Designing a minibinder against endoribonuclease YbeY

The target is endoribonuclease YbeY from Acetobacteraceae.

Target sequence: MEPPSTRADIDIIIEDPRWRFSIPNTKRAIYRAFQAVTRQKGADFENTPMPTVLLSTDRVVKRLNSRFRNKNKPTNVLTFEPLSPLHGGDIILGYETVHKEAVSAQRSMRAHLSHLVVHGVLHLSGYDHHHPGEAREMEGIETRTMRQLGFGDPWKQGIKRS

Starting binder sequence: MSELEKAVERIRSKLEKGASLYLIPSGRIRDVELEGDRLVFRSADSDEPLASYLLSQIASVFVDSSGKIYFIIPDSDNRPGLLRVELID

Modelled complex:
């Protein structure tokens, strides 16, 4: 008899196959990011409503953003508030922008995806970039979460002091 | 042919071959149609339409690696939320 499988608490929809090619075990990476940020917020992971994560293209993000916007969210991460208290909202990412940003920041696609998921979850939890105190708190949670996930500063690996 | 028209033909072909297709969470479909400016899903279990959506609001249509067909449709212009319409075999 096989043991019961652990149910995923997060619904992950991959529209563009480039995500899987760039990030082996893409769904696991997102699940770990959600789990980590939820614990860093001090929330009970098992009772936190789950978002849906749509891994998409810039074309889709732009189309959604242009028709149904402006909640002061970064263009690289599009979020929609939940329609039901039993759902954690939606996080939508465009592959091309995420790839370009990862390259520019000298991060792996996995690290950058994980950071954007963490950011989106915090935004959906009510953190607001407009208030300086909330922005500092949000950044602190992001930093601690990324360190917990094992994504170090890329500069530590190759940067030497003169 | 547009990606939307291709998806409709794909769904109709599956139905003609005898597949049971389900619109999540609404129910089993008998047919899918493009009627004027709307995408309409016909119920297998009643004469009432199962769902209909404005074509202008459909942001994406695709098939994932598991074979599910998705339509990504914002719920409305003035309400937060994103409607995900799934068709599964």
């Amino acid at each position: 008899m096989e043991p019961p499988s652990t149910r995923a608490d997060i619904d992950i929809i991959i529209e563009d196959p480039r995500w899987r090619f760039s990030i082996p075990n893409t769904k696991r990476a997102i699940y770990r990011a959600f789990q980590a940020v939820t614990r860093q917020k001090g929330a009970d992971f098992e009772n936190t409503p789950m978002p849906t994560v749509l891994l998409s293209t810039d074309r889709v993000v732009k189309r959604l953003n242009s028709r149904f916007r402006n909640k002061n969210k970064p263009t690289n991460v599009l979020t929609f508030e939940p329609l039901s208290p039993l759902h954690g909202g939606d996080i939508i990412l465009g592959y091309e922008t995420v790839h370009k940003e990862a390259v520019s920041a000298q991060r792996s696609m996995r690290a950058h995806l994980s950071h954007l998921v963490v950011h989106g979850v915090l935004h959906l939890s009510g953190y607001d970039h407009h208030h300086p105190g909330e922005a500092r708190e949000m950044e602190g949670i992001e930093t601690r979460t990324m360190r917990q996930l094992g994504f170090g500063d890329p500069w530590k690996q190759g940067i030497k002091r003169s | 042919m547009s990606e939307l028209e291709k998806a409709v033909e794909r769904i109709r072909s599956k139905l003609e071959k005898g597949a049971s297709l389900y619109l999540i969470p609404s129910g089993r479909i008998r047919d899918v149609e493009l009627e004027g400016d709307r995408l309409v899903f016909r119920s297998a279990d009643s004469d009432e339409p199962l769902a209909s959506y404005l074509l202008s609001q459909i942001a994406s249509v695709f098939v994932d690696s598991s074979g599910k067909i998705y339509f990504i449709i914002p719920d409305s212009d003035n309400r937060p939320g994103l409607l995900r319409v799934e068709l599964i075999d």

All structures and effects described here come from computation, and none has been measured in an experiment.

1. Is predicted binding to the target preserved in the D64Y/L82M variant? No, it is reduced, and the starting design remains the current lead. There, binder L82 rests against target D90 and I92, while binder D64 has no lasting partner. The variant cannot be placed reliably on the target, so contacts do not show which change is responsible.

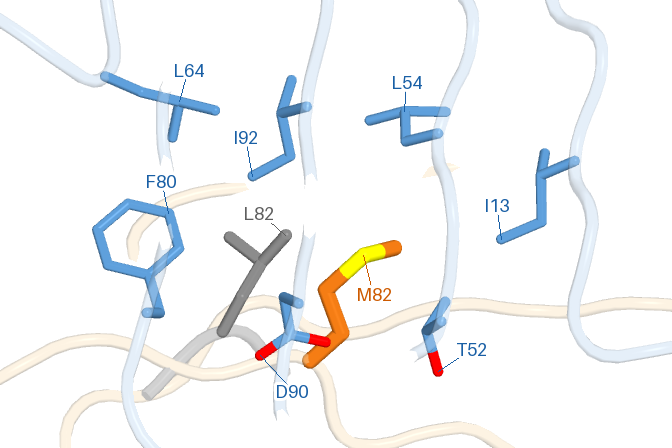
The L82M change near target I13, D90 and I92, with the old side chain in gray, the new one in orange and target residues in blue. Only one of the repeated predictions is pictured each time, with dashes for its possible hydrogen bonds; some don't hold up in repeat predictions, and the text doesn't count them.

2. Gain, loss or no change in predicted binding from L55F/S60T? Loss, and both changes are dropped. Binder S60, on strand 6, hydrogen-bonds to target E15 in the current lead, whereas the binder's loop residue L55 makes no steady contact. Threonine retains a hydroxyl, but the modelled complex is too uncertain to show whether that bond survives.

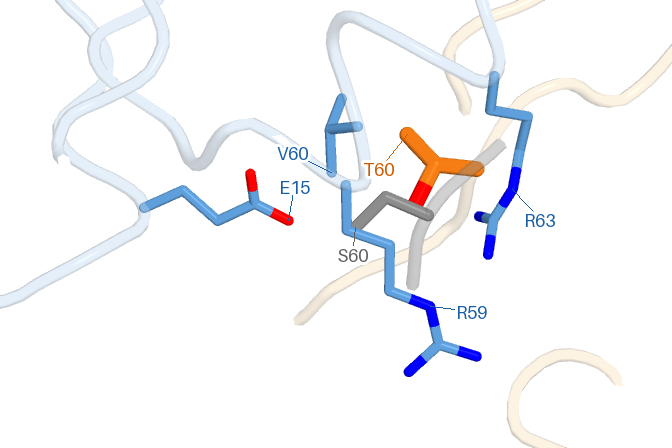
The S60T change beside target E15, V60 and R63.

3. How does A59V/S65D/L82I alter the way the binder recognises the target? Predicted recognition improves, and this variant becomes the current lead. Binder V59 reaches target R63 as well as L64, which alanine already touched. Where serine only grazed target R20, binder D65 forms a salt bridge with it. Binder residue 82 leaves target D90 and I92 for I13. Charge pairing and nonpolar packing may both help, but their shares cannot be separated.

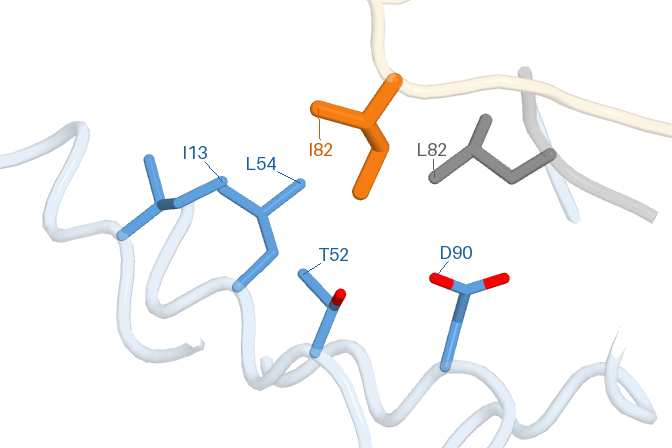
The L82I change among target I13, L54 and D90, with the old binder laid onto the new pose.

4. What verdict would you give S66D/R79K/I88V for binding the target? Neutral; predicted binding is about flat, and the current lead stays. Binder residue 66, previously unengaged, gains salt bridges to target R20 and K27. Binder residue 79 stays against target L83 but trades a hydrogen bond to the target's E81 backbone for a salt bridge with its D90. Binder residue 88 remains uninvolved. The new charge pairs may barely repay the cost of shedding water.

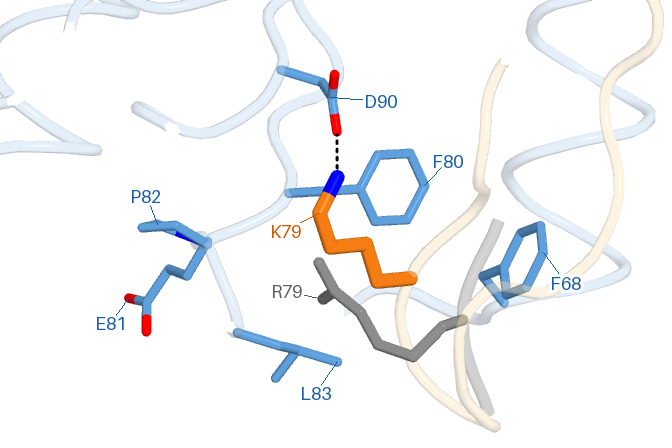
The R79K change near target E81, L83 and D90.

5. Is the S60V variant predicted to be the better binder here? Yes, predicted better, and it takes over as the current lead. Binder residue 60 gives up its hydrogen bond to target E15 and nestles against V60, R63 and L64 on a target helix. The binder shifts, so that its V59 exchanges target L64 for F68 and its N78 hydrogen-bonds to target R67. This change stands alone and earns the credit, probably because a compact nonpolar side chain suits that helix face.

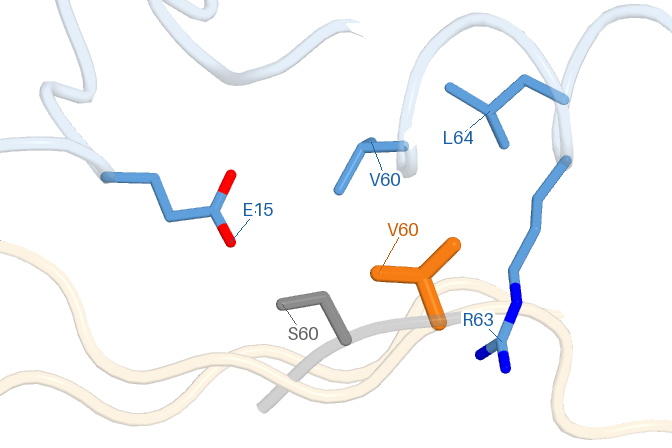
The S60V change with target E15, V60, R63 and L64.

6. Is predicted binding to the target preserved in the V60T/N78G/R79K variant? No, it is greatly reduced, and the current lead is kept. Binder T60 restores the hydrogen bond to target E15 and still meets target V60, but lets go of target R63 and L64. On the binder's strand 8, G78 and K79 make only glancing contacts, losing the hydrogen bonds to target R67 and the E81 backbone. The pose moves, and binder V59 also parts from target R67. Weaker engagement of the helix is a plausible cause.

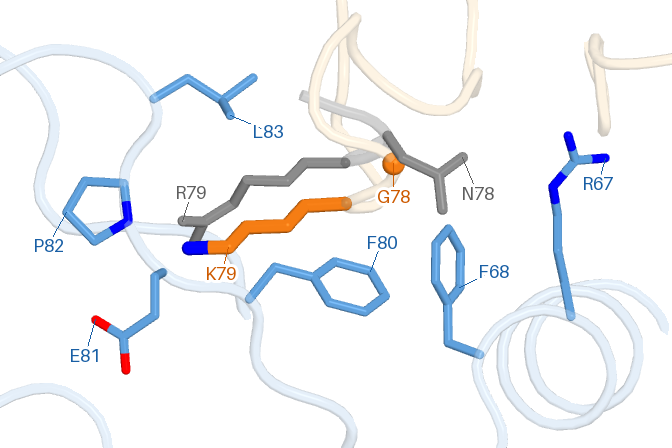
The R79K and N78G changes near target R67, F68, E81 and L83.

7. Gain, loss or no change in predicted binding from V63L/Y70A? A large loss, so neither change is kept. In the current lead, binder Y70 on strand 7 lies against target I13, and binder V63 just brushes target E15. Alanine could leave a gap, or leucine could crowd the binder's sheet, but no dependable pose is available to test either idea.

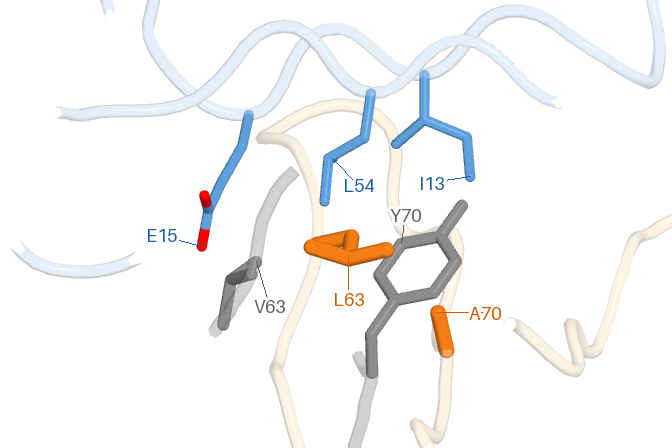
The V63L and Y70A changes near target I13, E15 and L54.

8. How does L50V/D65V/P74V/N78S alter the way the binder recognises the target? Predicted recognition is essentially unchanged, and the current lead stands. Binder V65 loses the salt bridge to target R20, but keeps the backbone hydrogen bond with target I14 and leans on target P17 and R20. Binder residues 74 and 78 release target R67 and only skim F68, while binder residue 50 stays out of contact. The new packing may offset the losses.

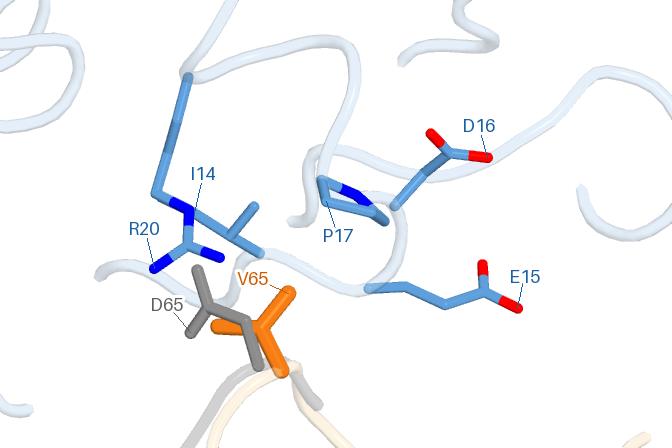
The D65V change beside target I14, P17 and R20.

9. What verdict would you give V60I/F62P/V63A/P74T for binding the target? Unfavourable; predicted binding goes down, and the variant is set aside. In a shifted pose, binder I60 merely grazes target R63, and binder P62 lacks phenylalanine's packing against target I13, E15 and L54. Binder A63 loses a faint contact with target E15, and binder T74 holds target F68 but not R67. Proline, which lacks a backbone amide hydrogen, may also disturb strand 6.

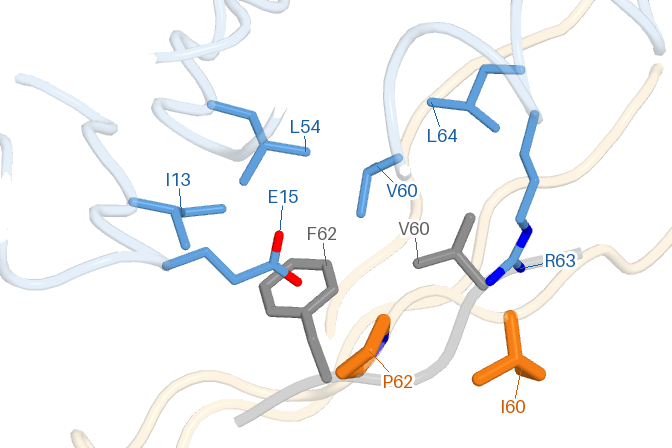
The V60I and F62P changes facing target I13, E15, L54 and R63.

10. Is the K68R/G81L variant predicted to be the better binder here? Yes, predicted better, and both changes enter the current lead. Binder residue 68 has no steady target contact as either lysine or arginine. Binder L81 adds a light touch on target L83, while binder R79 loses its hydrogen bond to the target's E81 backbone. These contacts do not explain the gain.

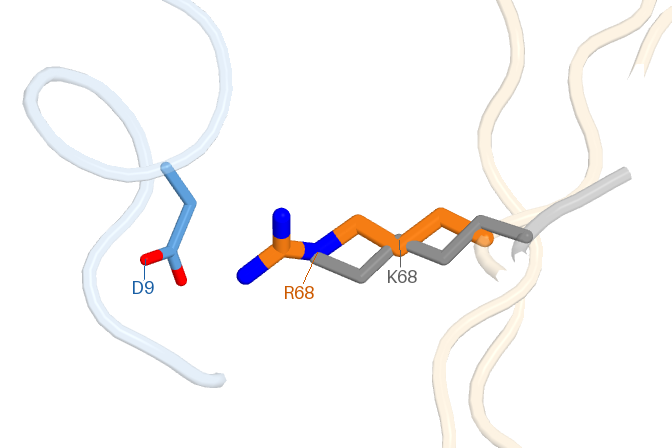
The K68R change with target D9.

11. Is predicted binding to the target preserved in the A51S/L55I variant? Yes, essentially preserved, though the changes are not carried forward. Binder residue 51 on strand 5 and residue 55 in a loop make no lasting contact with the target before or after, which fits the neutral result.

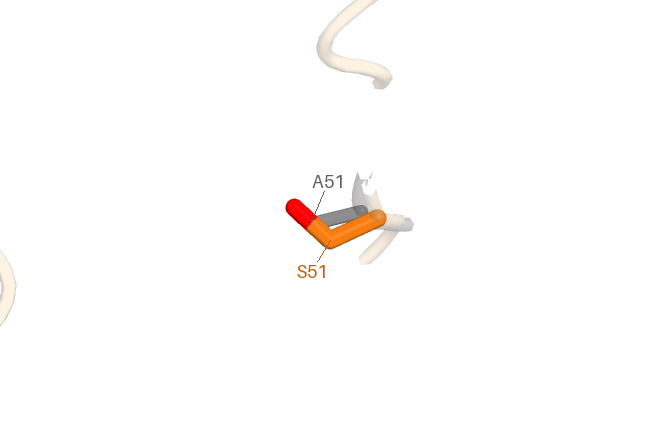
The A51S change, with no target residue close enough to draw.

12. Gain, loss or no change in predicted binding from E33S/A44L/Y70V/D77N? Gain, and this variant is now the current lead. Binder residues 33, 44 and 77 stay unengaged, and V70 scarcely reaches target I13, where tyrosine rested. The new contacts arise elsewhere: binder D64 settles against target I13, binder D65 forms a salt bridge with target K27, and binder R68 forms one with target D11. Removing the bulky ring may let its neighbours approach, although Y70V is not tested alone.

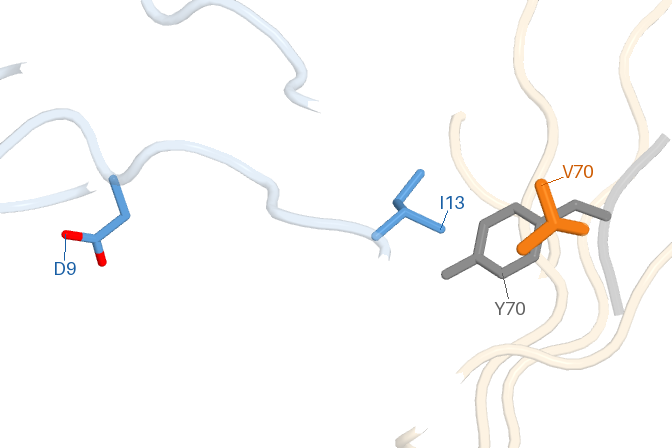
The Y70V change near target D9 and I13.

13. How does Q57E/F62H/D65E/I72M alter the way the binder recognises the target? Predicted recognition worsens sharply, and the current lead is retained. In that design, binder F62 covers target I13, E15 and L54, and binder D65 engages target I14, R20 and K27. Binder I72 meets target L64, and binder Q57 brushes target R67. A more polar ring at 62 or a longer acid at 65 could spoil the fit, but the variant yields no trustworthy pose to confirm this.

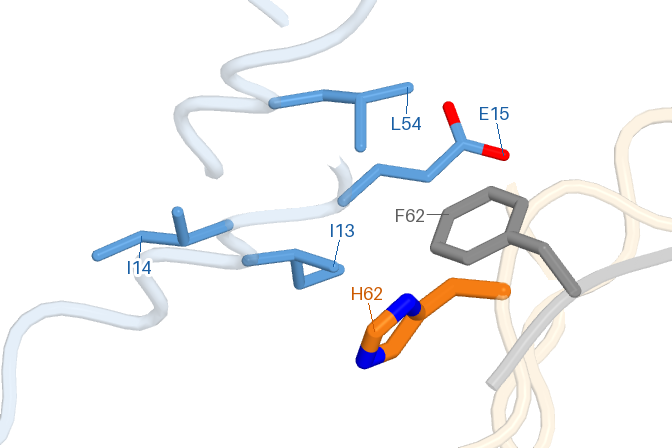
The F62H change beside target I13, E15 and L54.

14. What verdict would you give D64Y/R79E/L81I for binding the target? Strongly unfavourable; predicted binding falls far, and the changes are discarded. Binder Y64 adds target E15 to the existing I13 contact, while binder residues 79 and 81 meet target L83 much as before. Despite some gains elsewhere, binder V60 loses target V60, binder F62 loses target I13, and binder D65 loses its backbone hydrogen bond with target I14. D64Y also features in the loss in variant 1, hinting that its bulk displaces strand 6.

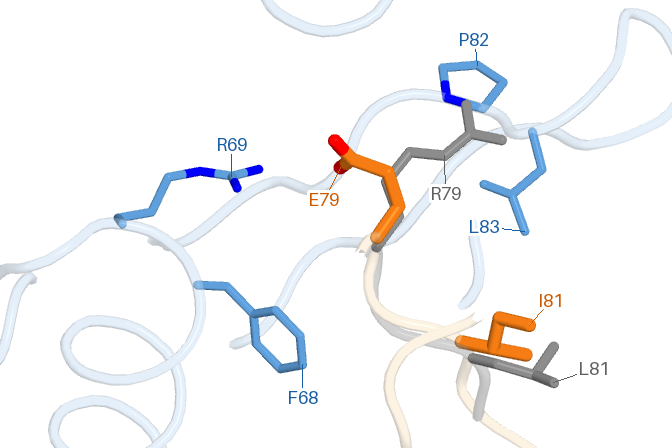
The R79E and L81I changes near target F68, P82 and L83.

15. Is the R10L/L15A variant predicted to be the better binder here? No, predicted comparable, so the current lead holds. Both positions lie on the binder's first helix, without steady target contact in either form. Binder L81 and I82 pick up packing against target L83 and D90 respectively, to no evident benefit.

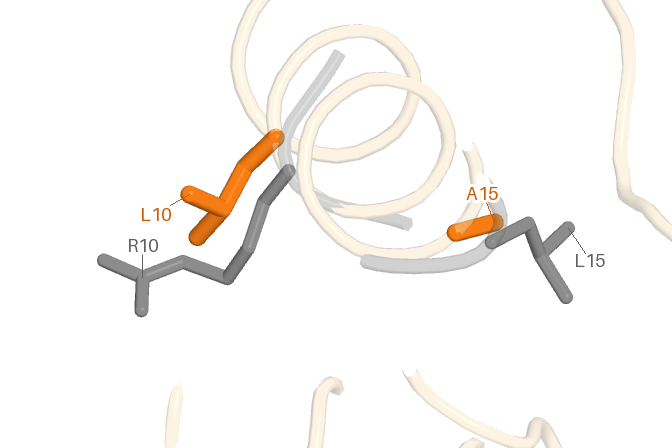
The R10L and L15A changes, with no target residue near enough to show.

16. Is predicted binding to the target preserved in the P74E/D75F/L81Y/R84V variant? Yes, essentially preserved, and the current lead is not replaced. Binder E74 turns packing against target R67 into a salt bridge. As the pose shifts, binder residues 75 and 81, which only skimmed target L83, reach the target's N-terminal stretch from E2 to S5. Binder residue 84 leaves target D11 and I13 for I10. The salt bridges to target D11 and K27 disappear, as does binder N78's hydrogen bond, so gains and losses appear to cancel.

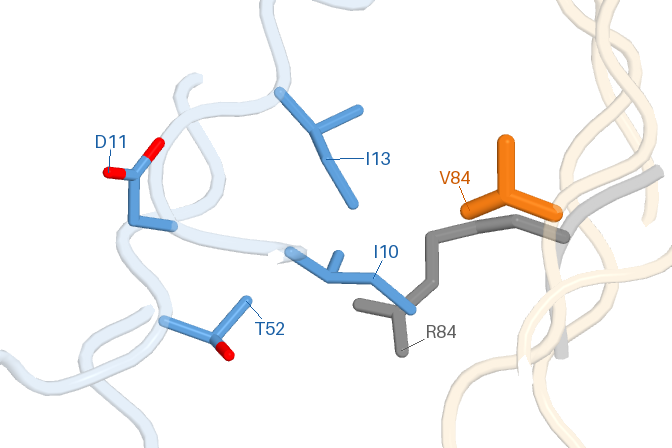
The R84V change near target I10, D11 and I13.

The best design overall is variant 12, which combines A59V/S65D/L82I, S60V, K68R/G81L and E33S/A44L/Y70V/D77N. It is predicted to bind far better than the starting design, through a confidently modelled interface.

Final binder sequence: MSELEKAVERIRSKLEKGASLYLIPSGRIRDVSLEGDRLVFRSLDSDEPLASYLLSQIVVVFVDDSGRIVFIIPDSNNRPLILRVELID

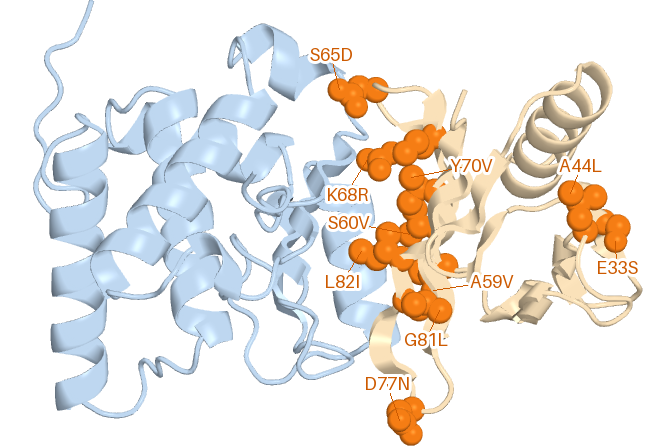
The whole final complex, with the target in pale blue, the binder in pale orange and side chains that differ from the start as orange spheres.

The predictions favour a binder with a nonpolar centre. Binder V59, V60, I72, P74 and P80 cover the target helix bearing V60, R63, L64, R67 and F68, while the aromatic ring of binder F62 lies across target I13, E15 and L54. Valine at binder position 60 has the clearest support, since it improves predicted binding by itself.

Around that centre, the predictions favour complementary polar groups. Binder D65 pairs with target R20 and K27 and bonds through its backbone to target I14, although a variant with valine there, which keeps the backbone bond, fares comparably. Binder R68 and R84 pair with target D11, and binder N78 hydrogen-bonds to target R67. Further salt bridges do not automatically help.

The changes to avoid, each seen only alongside others, are threonine or isoleucine at binder position 60, proline or histidine at 62, tyrosine at 64, and alanine at 70, where valine is accommodated.